Scientist: Which surface of the target does the binder cover? The target is CasB, a protein of the CRISPR CASCADE complex, from Thermodesulfobacteriota, and the binder is a 63-residue minibinder.

Target sequence: MSALMEFLLRNADNKRVMATLRCGLVESTEMRAWPLLAHLDGIGSSQRARAVRTVAGLFALHPRDCSSGNMGTVCRQLCGSDETPWASGLGADDSPGPMGRRFLYLLNADREEICGRVCRLVRYAGSRDIPVNYTALEKDLSEWPRAREAWAAAFWAPVADETAENGGEAS

Starting binder: SLTVQEIMFTLMARAARDGSMSLFDMSEEEFEKALEENFGDRLSDEERERAKKFLKFIQKMAS

Predicted complex (target, then binder):
């Protein structure tokens, strides 16, 4: 468990800390989160700093943590909640369904875009009460795009092969 | 017969494990080689064309 995740879990019930961390998701208010994240590499413009602020803010918005899976797993679960089967057109005409298209938009993000695009999908996951593996997300955003194929594998895994590797936990 | 999902999952999972290929940056010619190396004669011409069509969809969102 990372130092960031230890901090977040310890403070999960502290409404003031959580409200401050949410400010880190928006450029105009991000400085308000800096004092809480200074010891966790959360200040500055580096890819690591953006990942730290993003994970901290998203946890504060949606504190449903889990220990397995990745964003491909999250987006796959979103397919099953409100939408006509995303796979209905995939096998027949070889085009992605609606959630598949949203997921592809996520996957094509560069290192500067990925945190913003993840925010949109995690907010949606929050509205459906779908847990997020924030430990994996911290690593994956810090090292983006290394996780891209692992996220894709998790999203498109056959039902019988949703696996012990969980796609997004590339070690 | 293999579905597009099974074909693409096999390639994505392999890429995730060893980093040997990048499906999002791959040319169509490189993808055809990857299909041959990973499936050989197990793919019909129709299955190969379906997989190539899907590759085009996953790459259209590249920036």
């Amino acid at each position: 468990m990372s130092a960031l995740m230890e901090f977040l879990l310890r403070n999960a019930d502290n409404k003031r800390v959580m409200a401050t961390l949410r400010c880190g998701l928006v450029e105009s208010t991000e400085m308000r989160a800096w004092p809480l994240l200074a010891h966790l590499d959360g200040i500055g413009s580096s890819q690591r700093a953006r990942a730290v602020r993003t994970v901290a803010g998203l946890f504060a918005l949606h504190p449903r943590d889990c220990s397995s899976g990745n964003m491909g797993t999250v987006c796959r679960q979103l397919c099953g909640s409100d939408e006509t089967p995303w796979a209905s057109g995939l096998g027949a005409d070889d085009s992605p369904g609606p959630m598949g298209r949203r997921f592809l938009y996520l996957l094509n993000a560069d290192r500067e875009e990925i945190c913003g695009r993840v925010c949109r999908l995690v907010r949606y996951a929050g509205s459906r009460d779908i847990p997020v593996n924030y430990t994996a997300l911290e690593k994956d955003l810090s090292e983006w795009p290394r996780a891209r194929e692992a996220w894709a594998a998790a999203f498109w895994a056959p039902v019988a092969d949703e696996t012990a590797e969980n796609g997004g936990e590339a070690s | 017969s293999l579905t597009v999902q099974e074909i693409m999952f096999t390639l994505m999972a392999r890429a995730a494990r060893d980093g040997s290929m990048s499906l999002f940056d791959m040319s169509e010619e490189e993808f055809e080689k990857a299909l041959e190396e990973n499936f050989g004669d197990r793919l019909s011409d129709e299955e190969r064309e379906r997989a190539k069509k899907f590759l085009k969809f996953i790459q259209k969102m590249a920036s």

Colleague: It covers two helical stretches of the target, around L104 to N108 and R148 to W156, along with loop residues such as L90, P96 and P158. The binder meets them with helix 1, helix 3 and the loop carrying its F24. All the structures and binding effects here are computed predictions, not measurements.

Scientist: Each step mutates the incumbent, the best design so far, and is compared with it. What does Q5N do in the binder's helix 1?

Colleague: Predicted affinity decreases. Q5 lies against the target's W156 and hydrogen bonds to the backbone of W156 and A157. Asparagine keeps the amide but is one carbon shorter, so it may not reach. The variant has no reliable placement to confirm that.

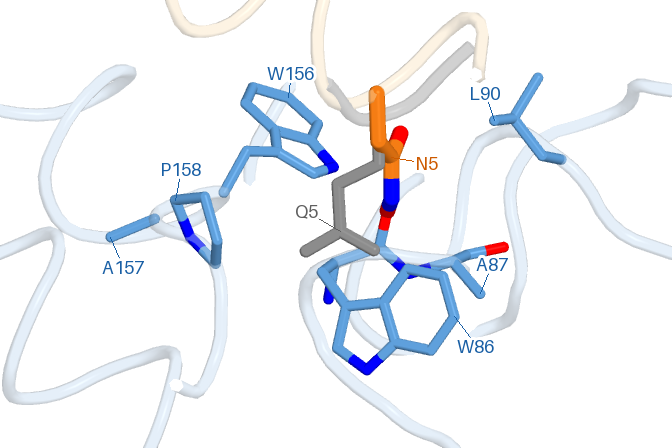
Q5N near the target's W156 and A157, with the old side chain gray, the new one orange and target residues blue. The close-ups each come from a single predicted structure, whose polar contacts are dashed; the text counts only contacts that most of the models share.

Scientist: And I58K, in helix 3?

Colleague: Predicted binding is greatly reduced. The binder's I58 rests on the target's L104, and with lysine there is no trustworthy model of the complex. Putting a charge against a leucine is the likely cost.

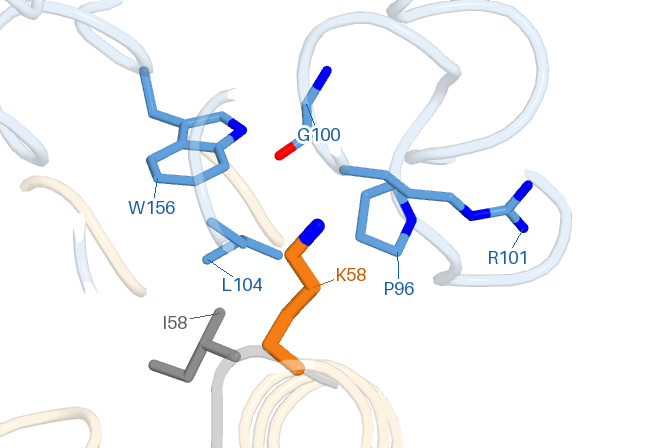
I58K overlaid on the incumbent's pose, near the target's P96, R101 and L104.

Scientist: What about R17W in helix 1, together with the loop mutations L23K and S63N?

Colleague: That step brings a large decrease in predicted affinity. The binder's R17 has no consistent partner, while L23 only grazes the target's E149 and S63 its N108. The variant cannot be placed with confidence, and such marginal contacts don't explain the loss or single out a mutation.

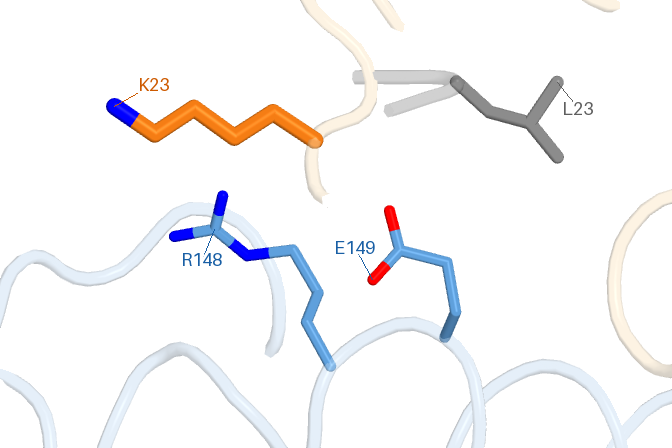
L23K overlaid on the incumbent's pose, beside the target's R148 and E149.

Scientist: How does M12F fare in helix 1?

Colleague: Predicted affinity increases, making this the incumbent. Methionine sits against the target's A152, A153 and W156; phenylalanine keeps all of them and reaches E149 too. Alanines leave room on a helix surface, and a broad, rigid ring probably fills it better than a flexible chain.

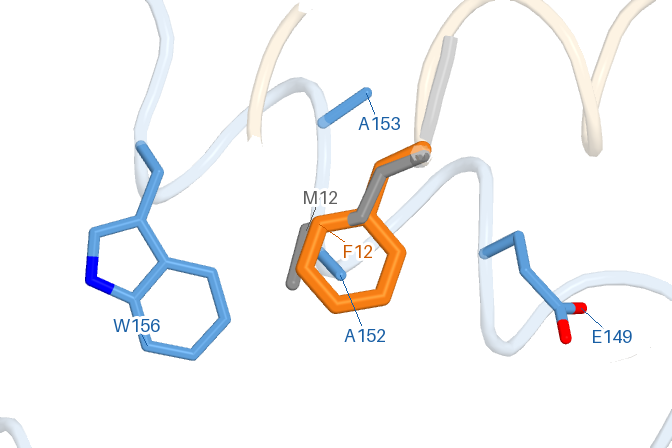
M12F among the target's E149, A152, A153 and W156.

Scientist: With F12 in place, what comes of F9L, a turn earlier in that helix?

Colleague: Predicted binding is sharply reduced. The binder's F9 covers the target's A153, A157 and P158, whereas the leucine variant finds no dependable position. Leucine is hydrophobic too, so shape may be what counts: a flat ring lies well against proline.

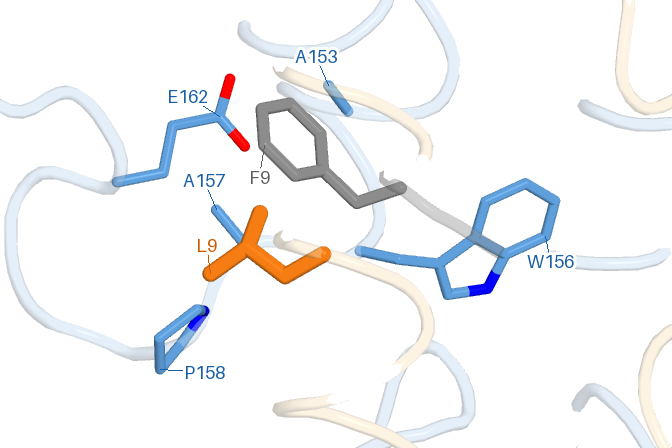
F9L near the target's A153, W156, A157 and P158.

Scientist: Take R50H, in helix 3.

Colleague: Predicted affinity decreases. The binder's R50 touches the target's D94 in the starting design but has no stable partner in the incumbent. Histidine just brushes G91, and the binder shifts on the target. Arginine's reach and positive charge may suit this acidic loop, though the contacts don't establish that.

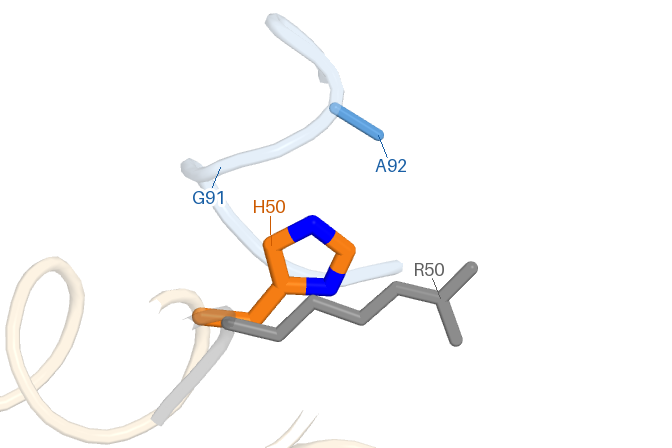
R50H beside the target's G91 and A92.

Scientist: What happens with A13I in helix 1?

Colleague: Predicted binding is reduced. Alanine hardly meets the target's A153, and isoleucine makes fuller contact with it, so the contacts don't account for the decline. Isoleucine branches close to the backbone, which may be awkward at this spot in the helix.

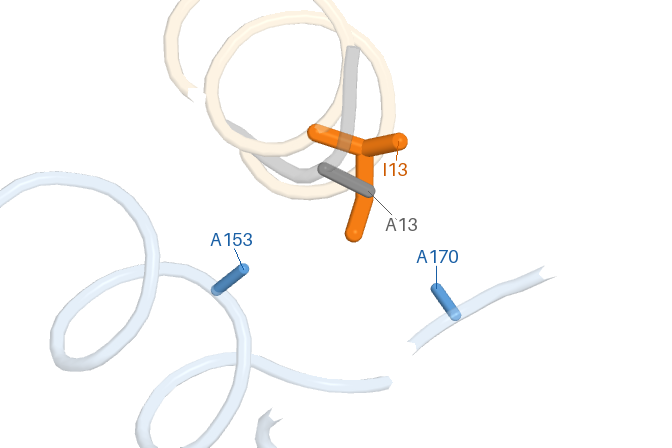
A13I with the target's A153 and A170.

Scientist: Returning to the binder's position 9, what about F9M?

Colleague: Predicted affinity decreases steeply. The ring over the target's A153, A157 and P158 is gone, and the binder's placement becomes uncertain. Apparently a flexible hydrophobic chain replaces that flat face no better than a branched one.

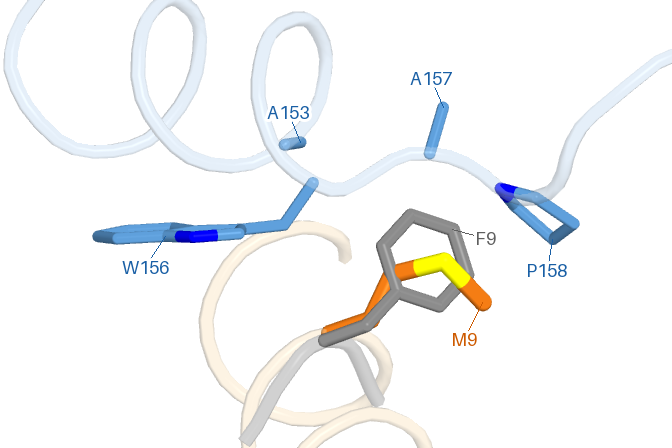
F9M near the target's A153, W156, A157 and P158.

Scientist: And A62M, at the end of helix 3?

Colleague: Predicted binding is improved, so M62 joins F12 in the incumbent. Alanine touches only the target's N108. Methionine keeps that contact, extends to L104 and L107, and hydrogen bonds to N108 through its backbone. The binder's F57 also trades L104 for S95. Covering the leucines with a long nonpolar side chain plausibly supplies the gain.

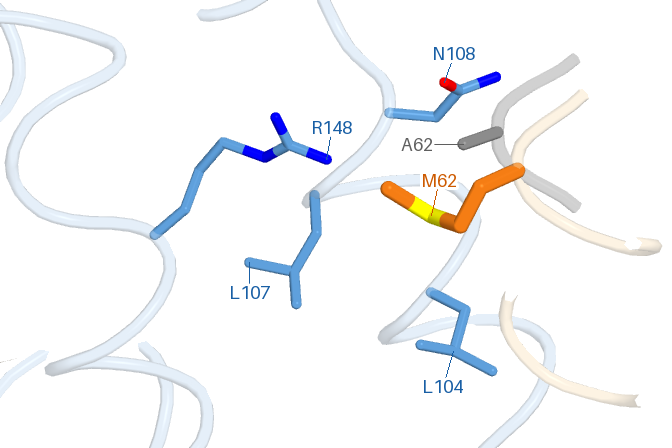
A62M beside the target's L104, L107, N108 and R148.

Scientist: What does A13K do in helix 1?

Colleague: It leaves predicted binding essentially unchanged, and A13 stays. Like alanine, lysine only skims the target's A153. Its unbranched chain can probably turn toward solvent, which suggests that size alone is not the trouble with isoleucine.

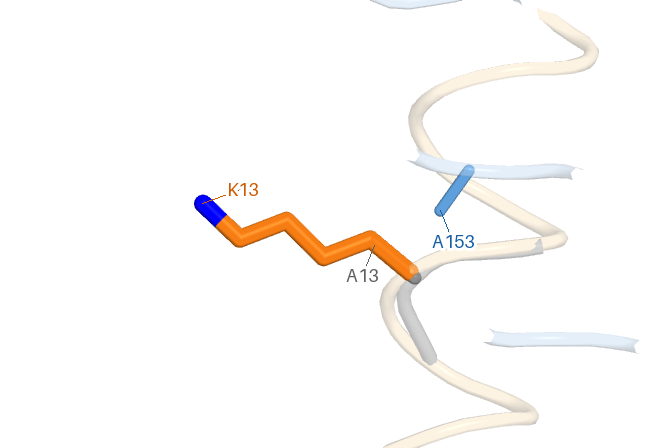
A13K next to the target's A153.

Scientist: Suppose we combine A15L in helix 1, F24Q in the loop and M62Q in helix 3?

Colleague: Predicted binding is strongly reduced. The binder's L15 meets the target's E149, as alanine does. F24 lies against L107, R148 and E149, but glutamine offers only a hydrogen bond to R148. Q62 still touches N108 but loses L104, L107 and the backbone hydrogen bond, while the binder's M61 gains such a bond to N108. Uncovering the leucines probably hurts, though this step cannot separate the mutations.

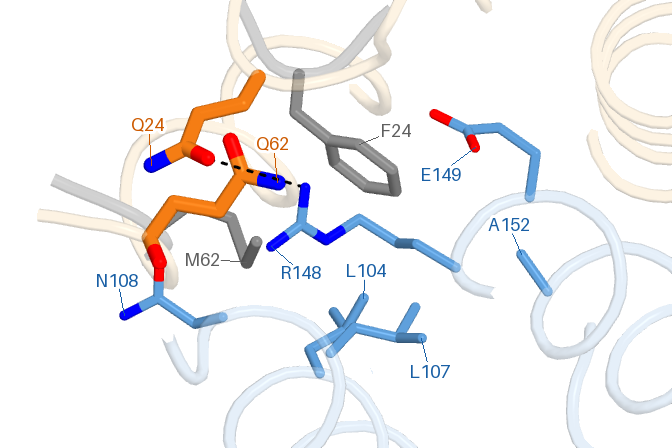
M62Q and F24Q near the target's L104, L107, N108, R148 and E149.

Scientist: How does I58K behave now that F12 and M62 are present?

Colleague: Again there is a large decrease in predicted affinity. Lysine gives up isoleucine's contact with the target's L104 and only glances off N108. Its neighbors rearrange: the binder's M62 loses L104, F24 swaps E149 for L104, and F57 leaves S95 for R101 and L104. That fits a charged side chain avoiding a hydrophobic patch and unsettling the packing around it.

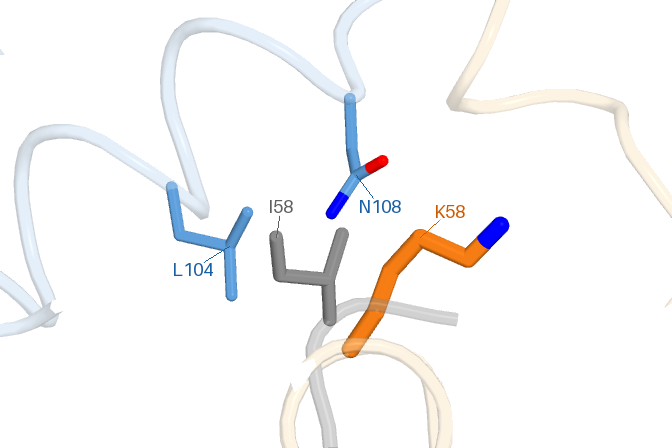
I58K with the target's L104 and N108.

Scientist: What is the effect of Q5A in helix 1?

Colleague: Predicted affinity decreases. In this incumbent, glutamine contacts the target's W86 and L90 and hydrogen bonds to the backbone of W156 and A157. Alanine loses those bonds and scarcely reaches L90 and W156. Farther off, the binder's F57 loses S95, and M62 its hydrogen bond to N108. Taken with asparagine, this suggests the position needs both an amide and the length to deliver it.

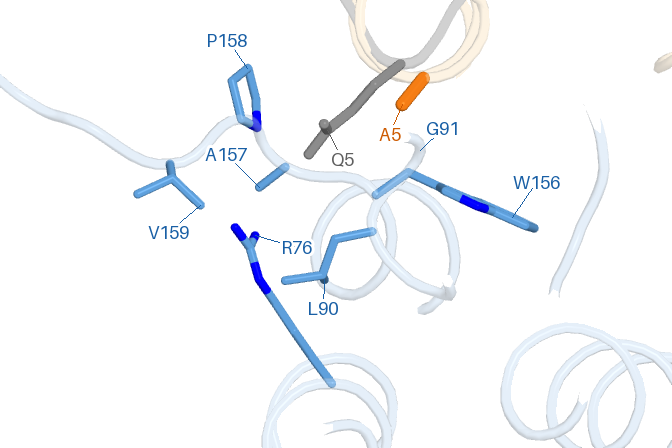
Q5A near the target's L90, W156, A157 and P158.

Scientist: And F9E, in the same helix?

Colleague: Predicted binding is greatly reduced. Here phenylalanine spans the target's A153, W156, A157 and P158, while glutamate yields no credible bound arrangement. It lacks a ring, and burying its charge on that nonpolar surface is probably costly as well.

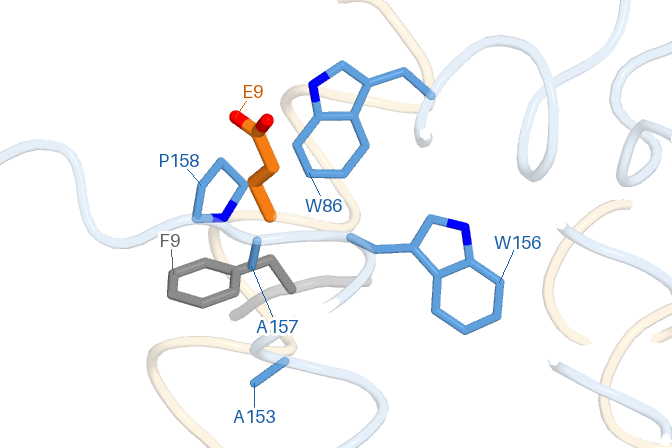
F9E near the target's A153, W156, A157 and P158.

Scientist: What about E6Y and F9H in helix 1, with M61A in helix 3?

Colleague: Predicted affinity increases, and all three enter the incumbent. The binder's E6 has no lasting contact, but tyrosine reaches the target's N166. H9 keeps phenylalanine's contacts and adds a hydrogen bond to the backbone of A153, as a flat ring with a nitrogen donor can. A61 gives up methionine's packing against R101 and L104, only lightly touching L104 and N108. No mutation can take the credit alone, though histidine fits the idea that position 9 favors a ring.

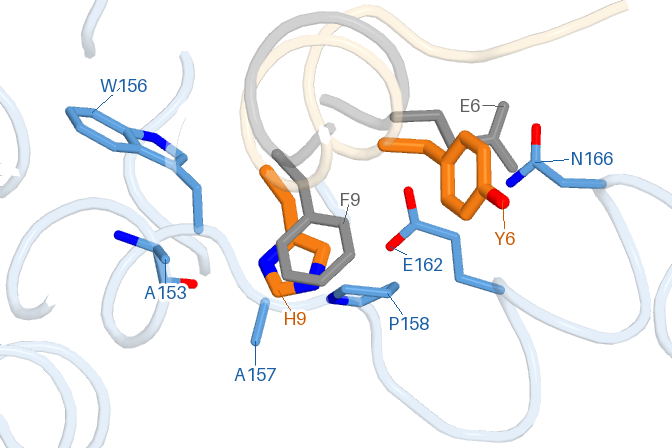
F9H and E6Y with the target's A153, W156, A157, P158 and N166.

Scientist: How does F24V do in the binder's loop?

Colleague: Predicted affinity decreases markedly. Phenylalanine bridges the target's L107, R148 and E149, but valine reaches only R148, and the binder's F12 loses E149 as well. Valine seems too small to span the two target helices.

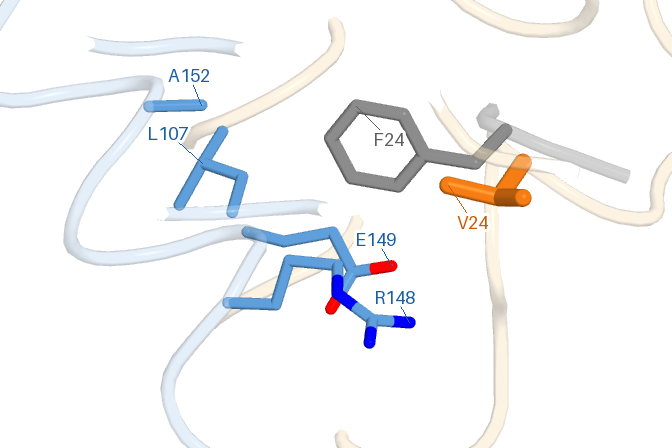
F24V near the target's L107, R148, E149 and A152.

Scientist: Which design comes out best overall?

Colleague: The one carrying E6Y, F9H, M12F, M61A and A62M. Its predicted binding is greatly improved over the start, and its interface is modelled with confidence.

Final binder: SLTVQYIMHTLFARAARDGSMSLFDMSEEEFEKALEENFGDRLSDEERERAKKFLKFIQKAMS

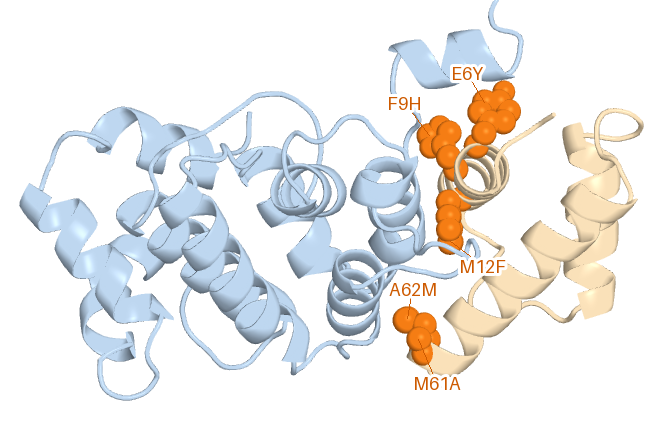
The whole final complex, with the target pale blue, the binder pale orange and the side chains that differ from the start as orange spheres.

Scientist: So what does this target want from a binder?

Colleague: The predictions favor rings along the target's E149 to P158: phenylalanine at binder position 12, and a flat ring at 9, either phenylalanine or, alongside Y6 and A61, histidine. They favor glutamine at 5, long enough to reach the backbone of W156 and A157. Around the target's L104 and L107, they favor substantial hydrophobic side chains, namely the binder's F24, I58 and M62.

In the final model, the binder's F54 and F57 also cover the target's S95 and P96, and S22 hydrogen bonds to E149, though no step probes those positions. The binder's R50 forms a salt bridge with D94 and is preferred to histidine.

The predictions argue against shortening position 5, removing the ring at 9 or 24, and putting lysine at 58. They also disfavor isoleucine at 13, where extra contact comes with weaker predicted binding.